Side-chain replacements in a nanobody against a Paracoccus AMP-binding protein

The target is an AMP-binding protein from Paracoccus, possibly a single domain of it. The site combines an alanine-rich helix with nearby loops and parts of other helices.

Target sequence: MQARVGALAHALTQDYGITEGDRVLVQSANCLQMLETMFACWRIGAVWVPANFRLSPDDLAYLAQSSGAKAIFCGAQFPDHAAACAVHIPAIIPIGVSPLGPDHDALIARNMGRMPPEAAMARDDPA

Starting nanobody: DVQLVESGGGLVQPGGSLRLSCAASESDFSEYLMAWYRQGPGEQRELVAVIFPGGRTNYADSVKGRFTISRDNAKNMVYLLMSNLRPEDTAVYYCNRHTNAPWGQGTQVTVSS

Co-folded model of the target and the binder:
Amino acid sequence: MQARVGALAHALTQDYGITEGDRVLVQSANCLQMLETMFACWRIGAVWVPANFRLSPDDLAYLAQSSGAKAIFCGAQFPDHAAACAVHIPAIIPIGVSPLGPDHDALIARNMGRMPPEAAMARDDPA
Amino acid sequence: DVQLVESGGGLVQPGGSLRLSCAASESDFSEYLMAWYRQGPGEQRELVAVIFPGGRTNYADSVKGRFTISRDNAKNMVYLLMSNLRPEDTAVYYCNRHTNAPWGQGTQVTVSS
Repeated sequence: MQARVGALAHALTQDYGITEGDRVLVQSANCLQMLETMFACWRIGAVWVPANFRLSPDDLAYLAQSSGAKAIFCGAQFPDHAAACAVHIPAIIPIGVSPLGPDHDALIARNMGRMPPEAAMARDDPA
Repeated sequence: DVQLVESGGGLVQPGGSLRLSCAASESDFSEYLMAWYRQGPGEQRELVAVIFPGGRTNYADSVKGRFTISRDNAKNMVYLLMSNLRPEDTAVYYCNRHTNAPWGQGTQVTVSS
């Protein structure tokens, strides 16, 4: 378990108001943190939506607006992308230490040991 | 635990300027993205400008070049300098951290000749 996944899922619900069915964009290079965002979304019934990391800031902002996503995890190396999306998405969460705000690890640390409201996880494992 | 107090609104003529202020009570203010929103009569609340903890900014297209958001992390303050105001800027203006935090009372801006 993912005590880290539980903490991240709690942060999504409590700090960002993410509920079942809400879409969460993820724009980052593949990494362990990206997988944690996927499992956290699954835990609370949110829809995990990976974005092509090669999109320009304007293209990503268009996707953010058109998808109706409620949050985005954005790699800390992509501050222009985060800034472009911020006018459309209420929640911007950096992956990695960043001047953009509390990052994914900081949210986990603040919520360690906390649990989100119970949510159904899909029983159809993708493995 | 977050309290936000907006001020600086008022009646102003088209082409005029106003500076809105937002005082935040939260001790970790400097860690969050802050934003200004506005809600006109009969309209939904809309985002106007954002400022990141590090000072990077962005704006809605409708206010680019006319509005400037800034922050003073030492004083837990966010500002919105509005220039070249037009009647369509008439709204109640709210600040909020770009998270699930309670709204303040807002400050009314009225642009009328």

All structures and changes in binding are computed predictions, unconfirmed by measurement. Numbering runs sequentially along each chain, and residues belong to the nanobody unless marked as the target's. Each step modifies the parent, the best design so far.

Step 1 combines F52E, G54S and H98N. In CDR2, F52 rests on target A83, A86 and L100, and G54 forms a backbone hydrogen bond with target P99. In CDR3, H98 hydrogen-bonds to the target backbone at A86, I89 and P90. With these applied, predicted binding is greatly reduced, and the parent stays. No reliable pose emerges, but a charge in that hydrophobic patch is a plausible cost.

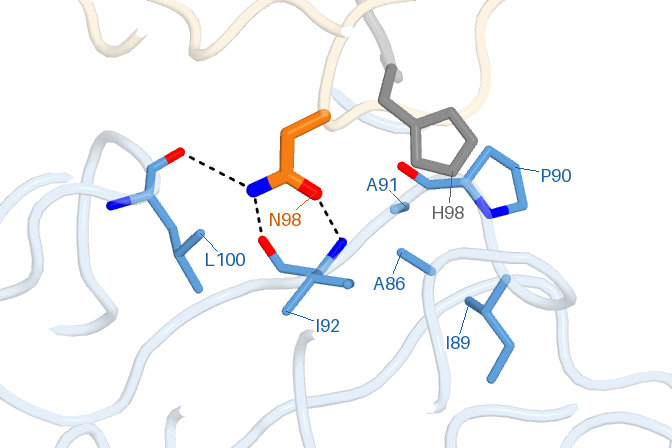
H98N near target A86, I89 and P90, with the old side chain gray, the new one orange and target residues blue. Each close-up shows one of several predicted models, with close polar atoms joined by dashes; a bond that most other predictions lack is treated as absent in the text.

Step 2 pairs P53Q with T99V. P53 lies against target P99, L100 and G101, and T99 against target Y16. The prediction classes the pair as affinity-reducing, so it is dropped. The variant cannot be placed with confidence, leaving the cause open.

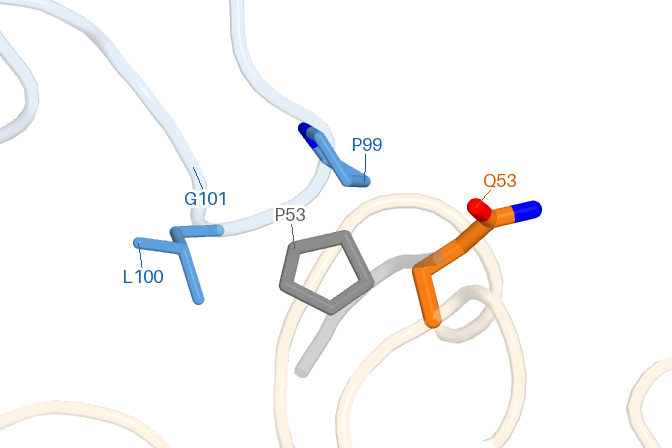
P53Q beside target P99, L100 and G101.

Step 3 tries T99V with Y59A. T99 touches target Y16, while Y59 only grazes target V87. Swapping these in is expected to give a stronger binder, which becomes the parent. Both contacts persist, though N100 loses a backbone hydrogen bond to target D15. Valine may suit the aromatic neighbor, but neither replacement is tested alone.

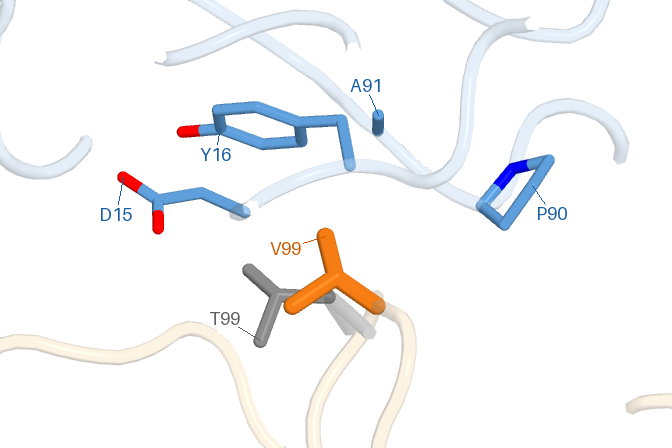
T99V near target D15 and Y16.

Step 4 makes E31D, F52L and N58D. E31, in CDR1, forms a salt bridge with target R110, F52 covers the hydrophobic patch, and N58 touches target V87 and hydrogen-bonds to the backbone of target A83. According to the model, binding decreases sharply, and the set is discarded. The pose is uncertain; shorter side chains at 31 and 52 may fall short of their partners.

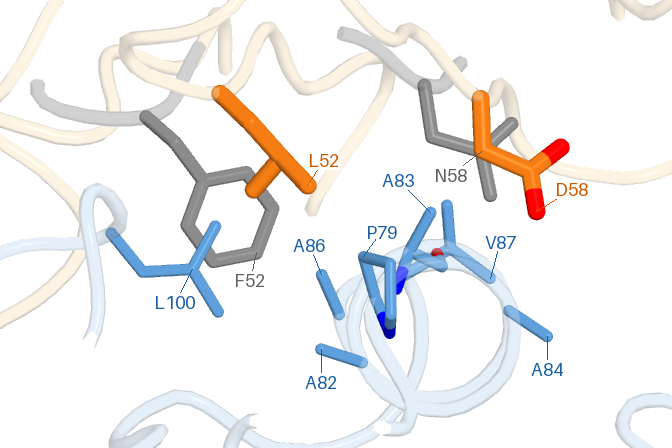
F52L and N58D near target A83, A86, V87 and L100.

Step 5 introduces L33V and R56F. L33 brushes target A86 and I92, while R56 lies along target P79 and A83 and pairs with target D80. The predicted effect is a large drop in binding, so the parent stands. There is no dependable pose, but phenylalanine cannot supply the salt bridge, which may matter.

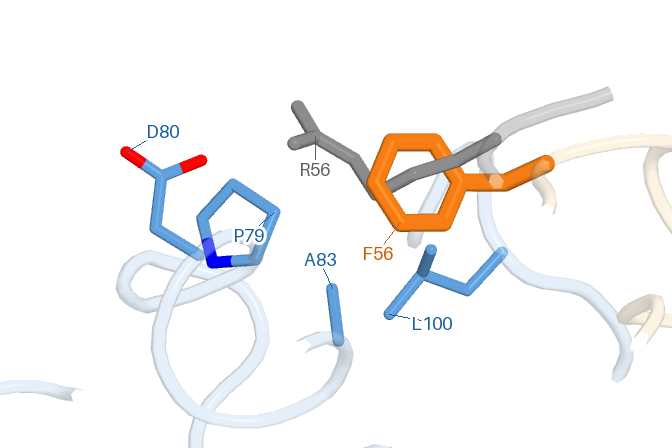
R56F near target P79, D80 and A83.

Step 6 makes F52G alone. In the parent, the ring contacts target A82, A83, A86, I92 and L100. With F52G applied, modelled binding is much weaker, and F52 is retained. No trustworthy pose remains, suggesting that the ring anchors the interface.

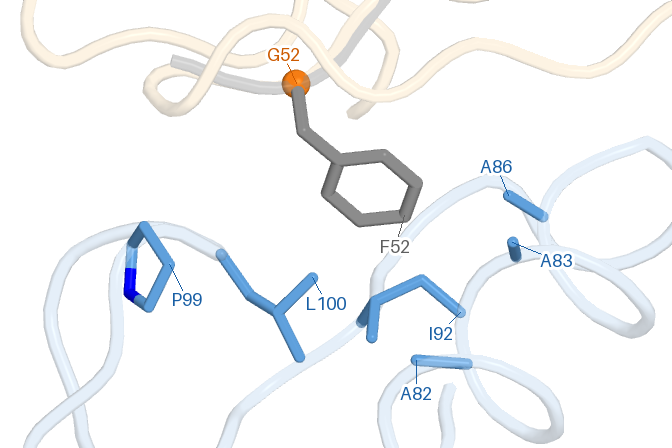
F52G laid onto the parent's pose, near target A83, A86, I92 and L100.

Step 7 makes N100P in CDR3, where the asparagine hydrogen-bonds to the backbone of target Q14. The replacement is predicted to be affinity-enhancing and is carried forward. The proline only skims target D15, and H98 loses contact with target A91, so contacts do not explain the gain. Proline may help by stiffening the loop.

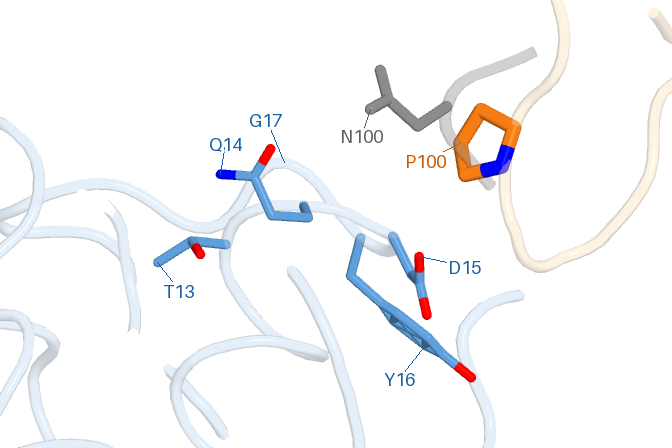
N100P near target Q14, D15 and Y16.

Step 8 combines F52T, G54R and V99H. F52 occupies the hydrophobic patch, G54 bonds to the backbone of target P99, and V99 touches target D15 and Y16. These swaps are expected to leave a far weaker binder and are rejected. The pose is unresolved, though losing the ring could suffice, as step 6 suggests.

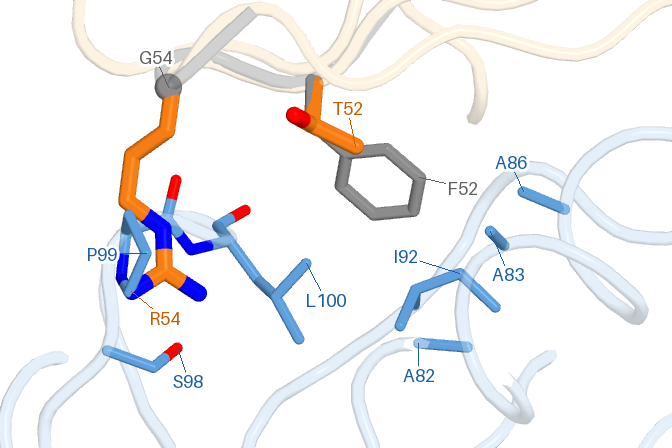
F52T and G54R laid onto the parent's pose, near target A86, P99 and L100.

Step 9 makes P53Q, G54L and V99S. P53 touches target L100 and G101, G54 bonds to target P99, and V99 meets target D15 and Y16. According to the model, binding increases, and this variant becomes the parent. Q53 and L54 both form backbone hydrogen bonds with target L100 and together cover the target loop from P99 to P102. S99 makes only light contact, and R97 gains a hydrogen bond to the backbone of target D15. Closer pairing of CDR2 with the loop probably helps, though no single replacement can take credit. P53Q also appears in step 2, so its surroundings evidently matter.

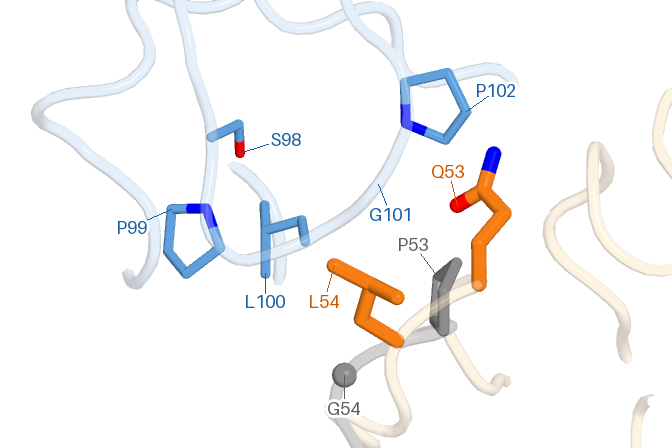
P53Q and G54L along target P99, L100, G101 and P102.

Step 10 brings L33I, T57A and S99G. L33 now sits against target P90 and I92, T57 has no lasting contact, and S99 grazes target D15, Y16 and G17. The predicted effect is improved binding, and all three are kept. The new residues make much the same contacts, and H98 loses a hydrogen bond to target D15, so the gain has no clear structural explanation.

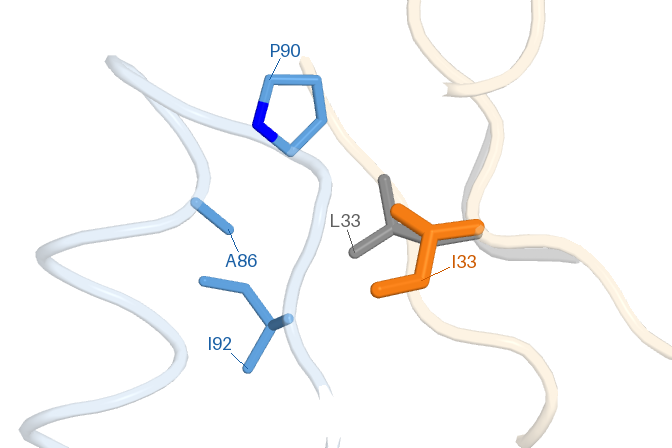
L33I near target A86, P90 and I92.

Step 11 combines F52I, R56Y and N58S. These positions supply the central ring, the salt bridge to target D80 and the hydrogen bond to target A83. With the set applied, computed binding falls steeply, and the parent is unchanged. No pose is convincing; disturbing several holds on one helix is the likely cause.

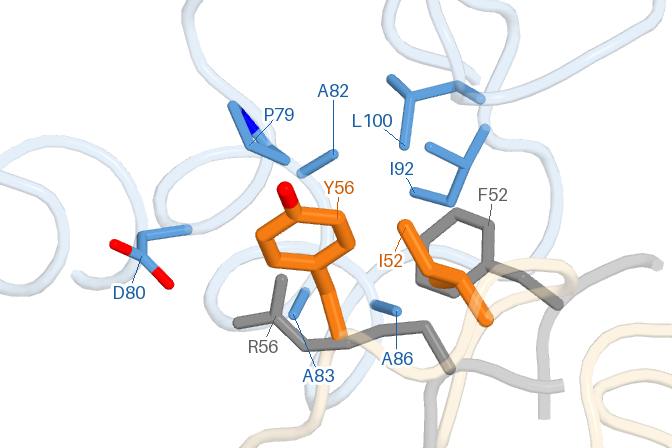
F52I and R56Y near target D80, A83, A86 and L100.

Step 12 pairs I33L with L54W. I33 contacts target P90 and I92, and L54 lies along target P99 to G101. The pair is predicted to be strongly affinity-reducing and is dropped. The pose shifts: W54 finds no stable contact, L33 meets target L100, and F52 loses target A82 and I92. Since earlier parents tolerate L33, the bulky tryptophan is the likelier cause.

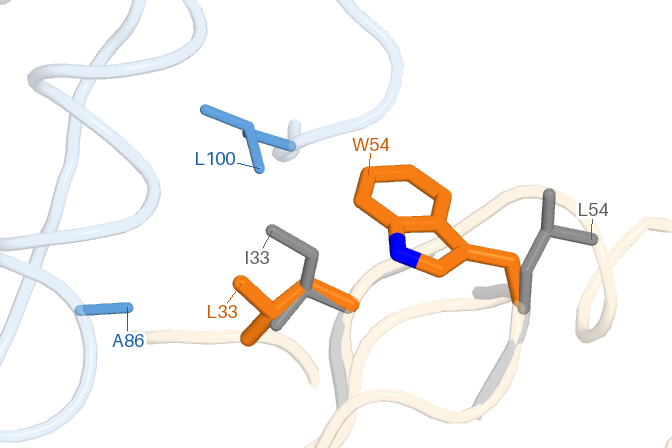
L54W and I33L near target A86 and L100, with the parent laid onto the new pose.

Step 13 makes I33R, V50R and G99A. I33 touches target P90 and I92, V50 touches target A86 and V87, and G99 skims target D15 to G17. Swapping these in is expected to weaken binding greatly, so none is kept. The model settles on no pose, perhaps because two long, charged side chains fit this nonpolar surface poorly.

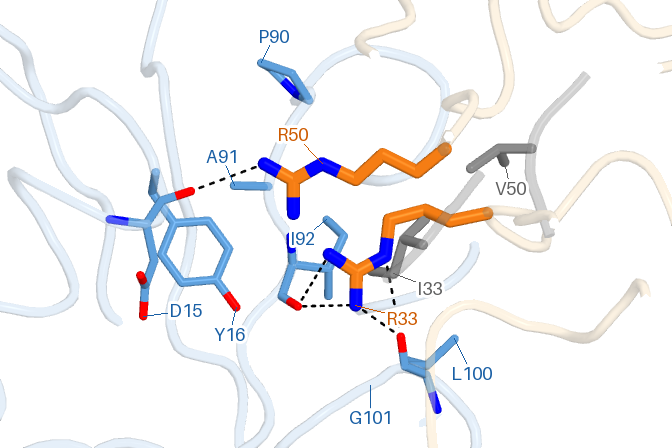
I33R and V50R with target P90, I92 and L100.

Step 14 makes G99W alone, where glycine scarcely reaches target D15, Y16 and G17. According to the model, binding decreases greatly, and G99 stays. W99 presses against those residues and hydrogen-bonds to the backbone of target Y16, and H98 gains bonds too. However, I33 and framework L47 lose target P90, and V50 loses target V87. Local gains apparently come at the expense of hydrophobic packing elsewhere.

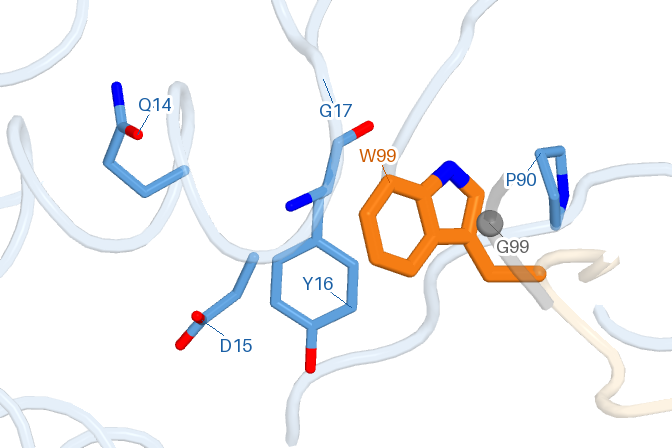
G99W near target D15, Y16 and G17, with the parent laid onto the new pose.

Step 15 combines N58E, A59G and P100L. N58 bonds to target A83, A59 grazes target V87, and P100 now rests on target Y16 and G17. The predicted result is much poorer binding, and the parent stands. In a shifted pose, E58 touches target V87 without the hydrogen bond, and the new leucine meets target D15 and Y16. I33 and L47 lose target P90, and F52 loses target I92. These losses, or a looser CDR3, may be responsible.

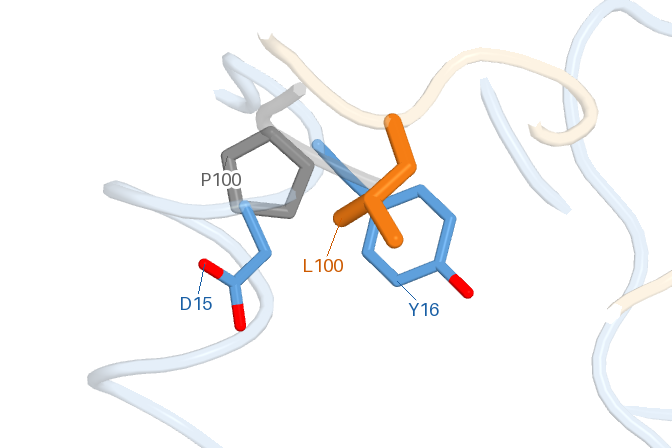
P100L near target D15 and Y16, with the parent laid onto the new pose.

Step 16 makes H98Y, where histidine contacts target Y16 and A91. With H98Y applied, predicted binding is greatly reduced, and H98 remains. No reliable pose results; tyrosine may be too large for the space.

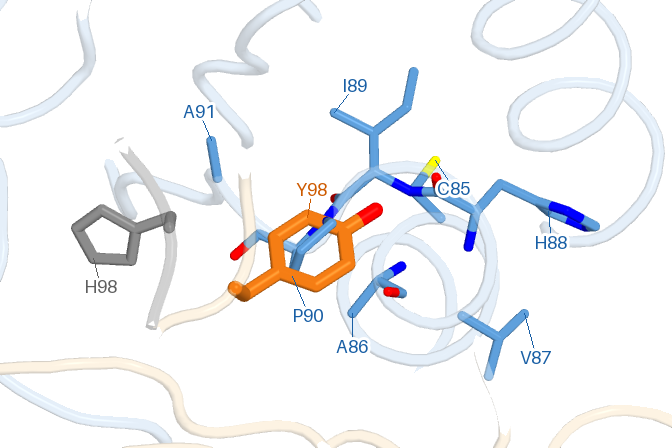
H98Y laid onto the parent's pose, near target A86, P90 and A91.

The best design comes from step 10 and is predicted to bind far better than the start. It carries L33I, P53Q, G54L, T57A, Y59A, T99G and N100P.

Final nanobody: DVQLVESGGGLVQPGGSLRLSCAASESDFSEYIMAWYRQGPGEQRELVAVIFQLGRANAADSVKGRFTISRDNAKNMVYLLMSNLRPEDTAVYYCNRHGPAPWGQGTQVTVSS

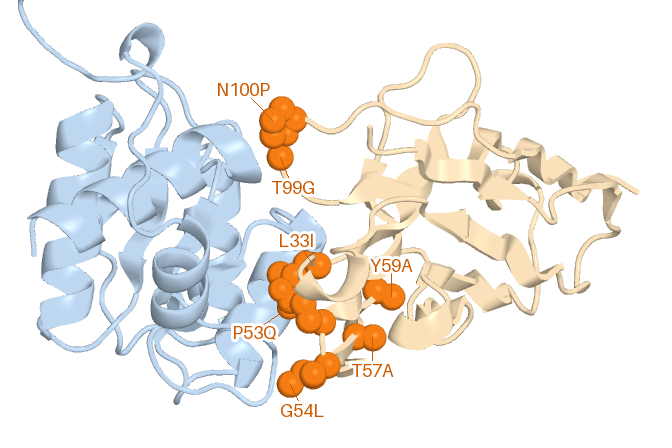
The final complex, with the target pale blue, the nanobody pale orange and side chains that differ from the start as orange spheres.

The predictions favor a hydrophobic center, with the F52 ring on target A82, A83, A86, I92 and L100, supported by aliphatic I33, L47 and V50. Around it, the favored designs keep salt bridges from E31 to target R110 and from R56 to target D80, plus the N58 hydrogen bond, though these positions are changed only in combinations. Q53 and L54 pair with the backbone of target L100, while CDR3 does best with histidine at 98, a small residue at 99 and proline at 100. The predictions argue against removing the ring at 52, adding charge to the nonpolar center, or placing large aromatics at 54, 98 or 99.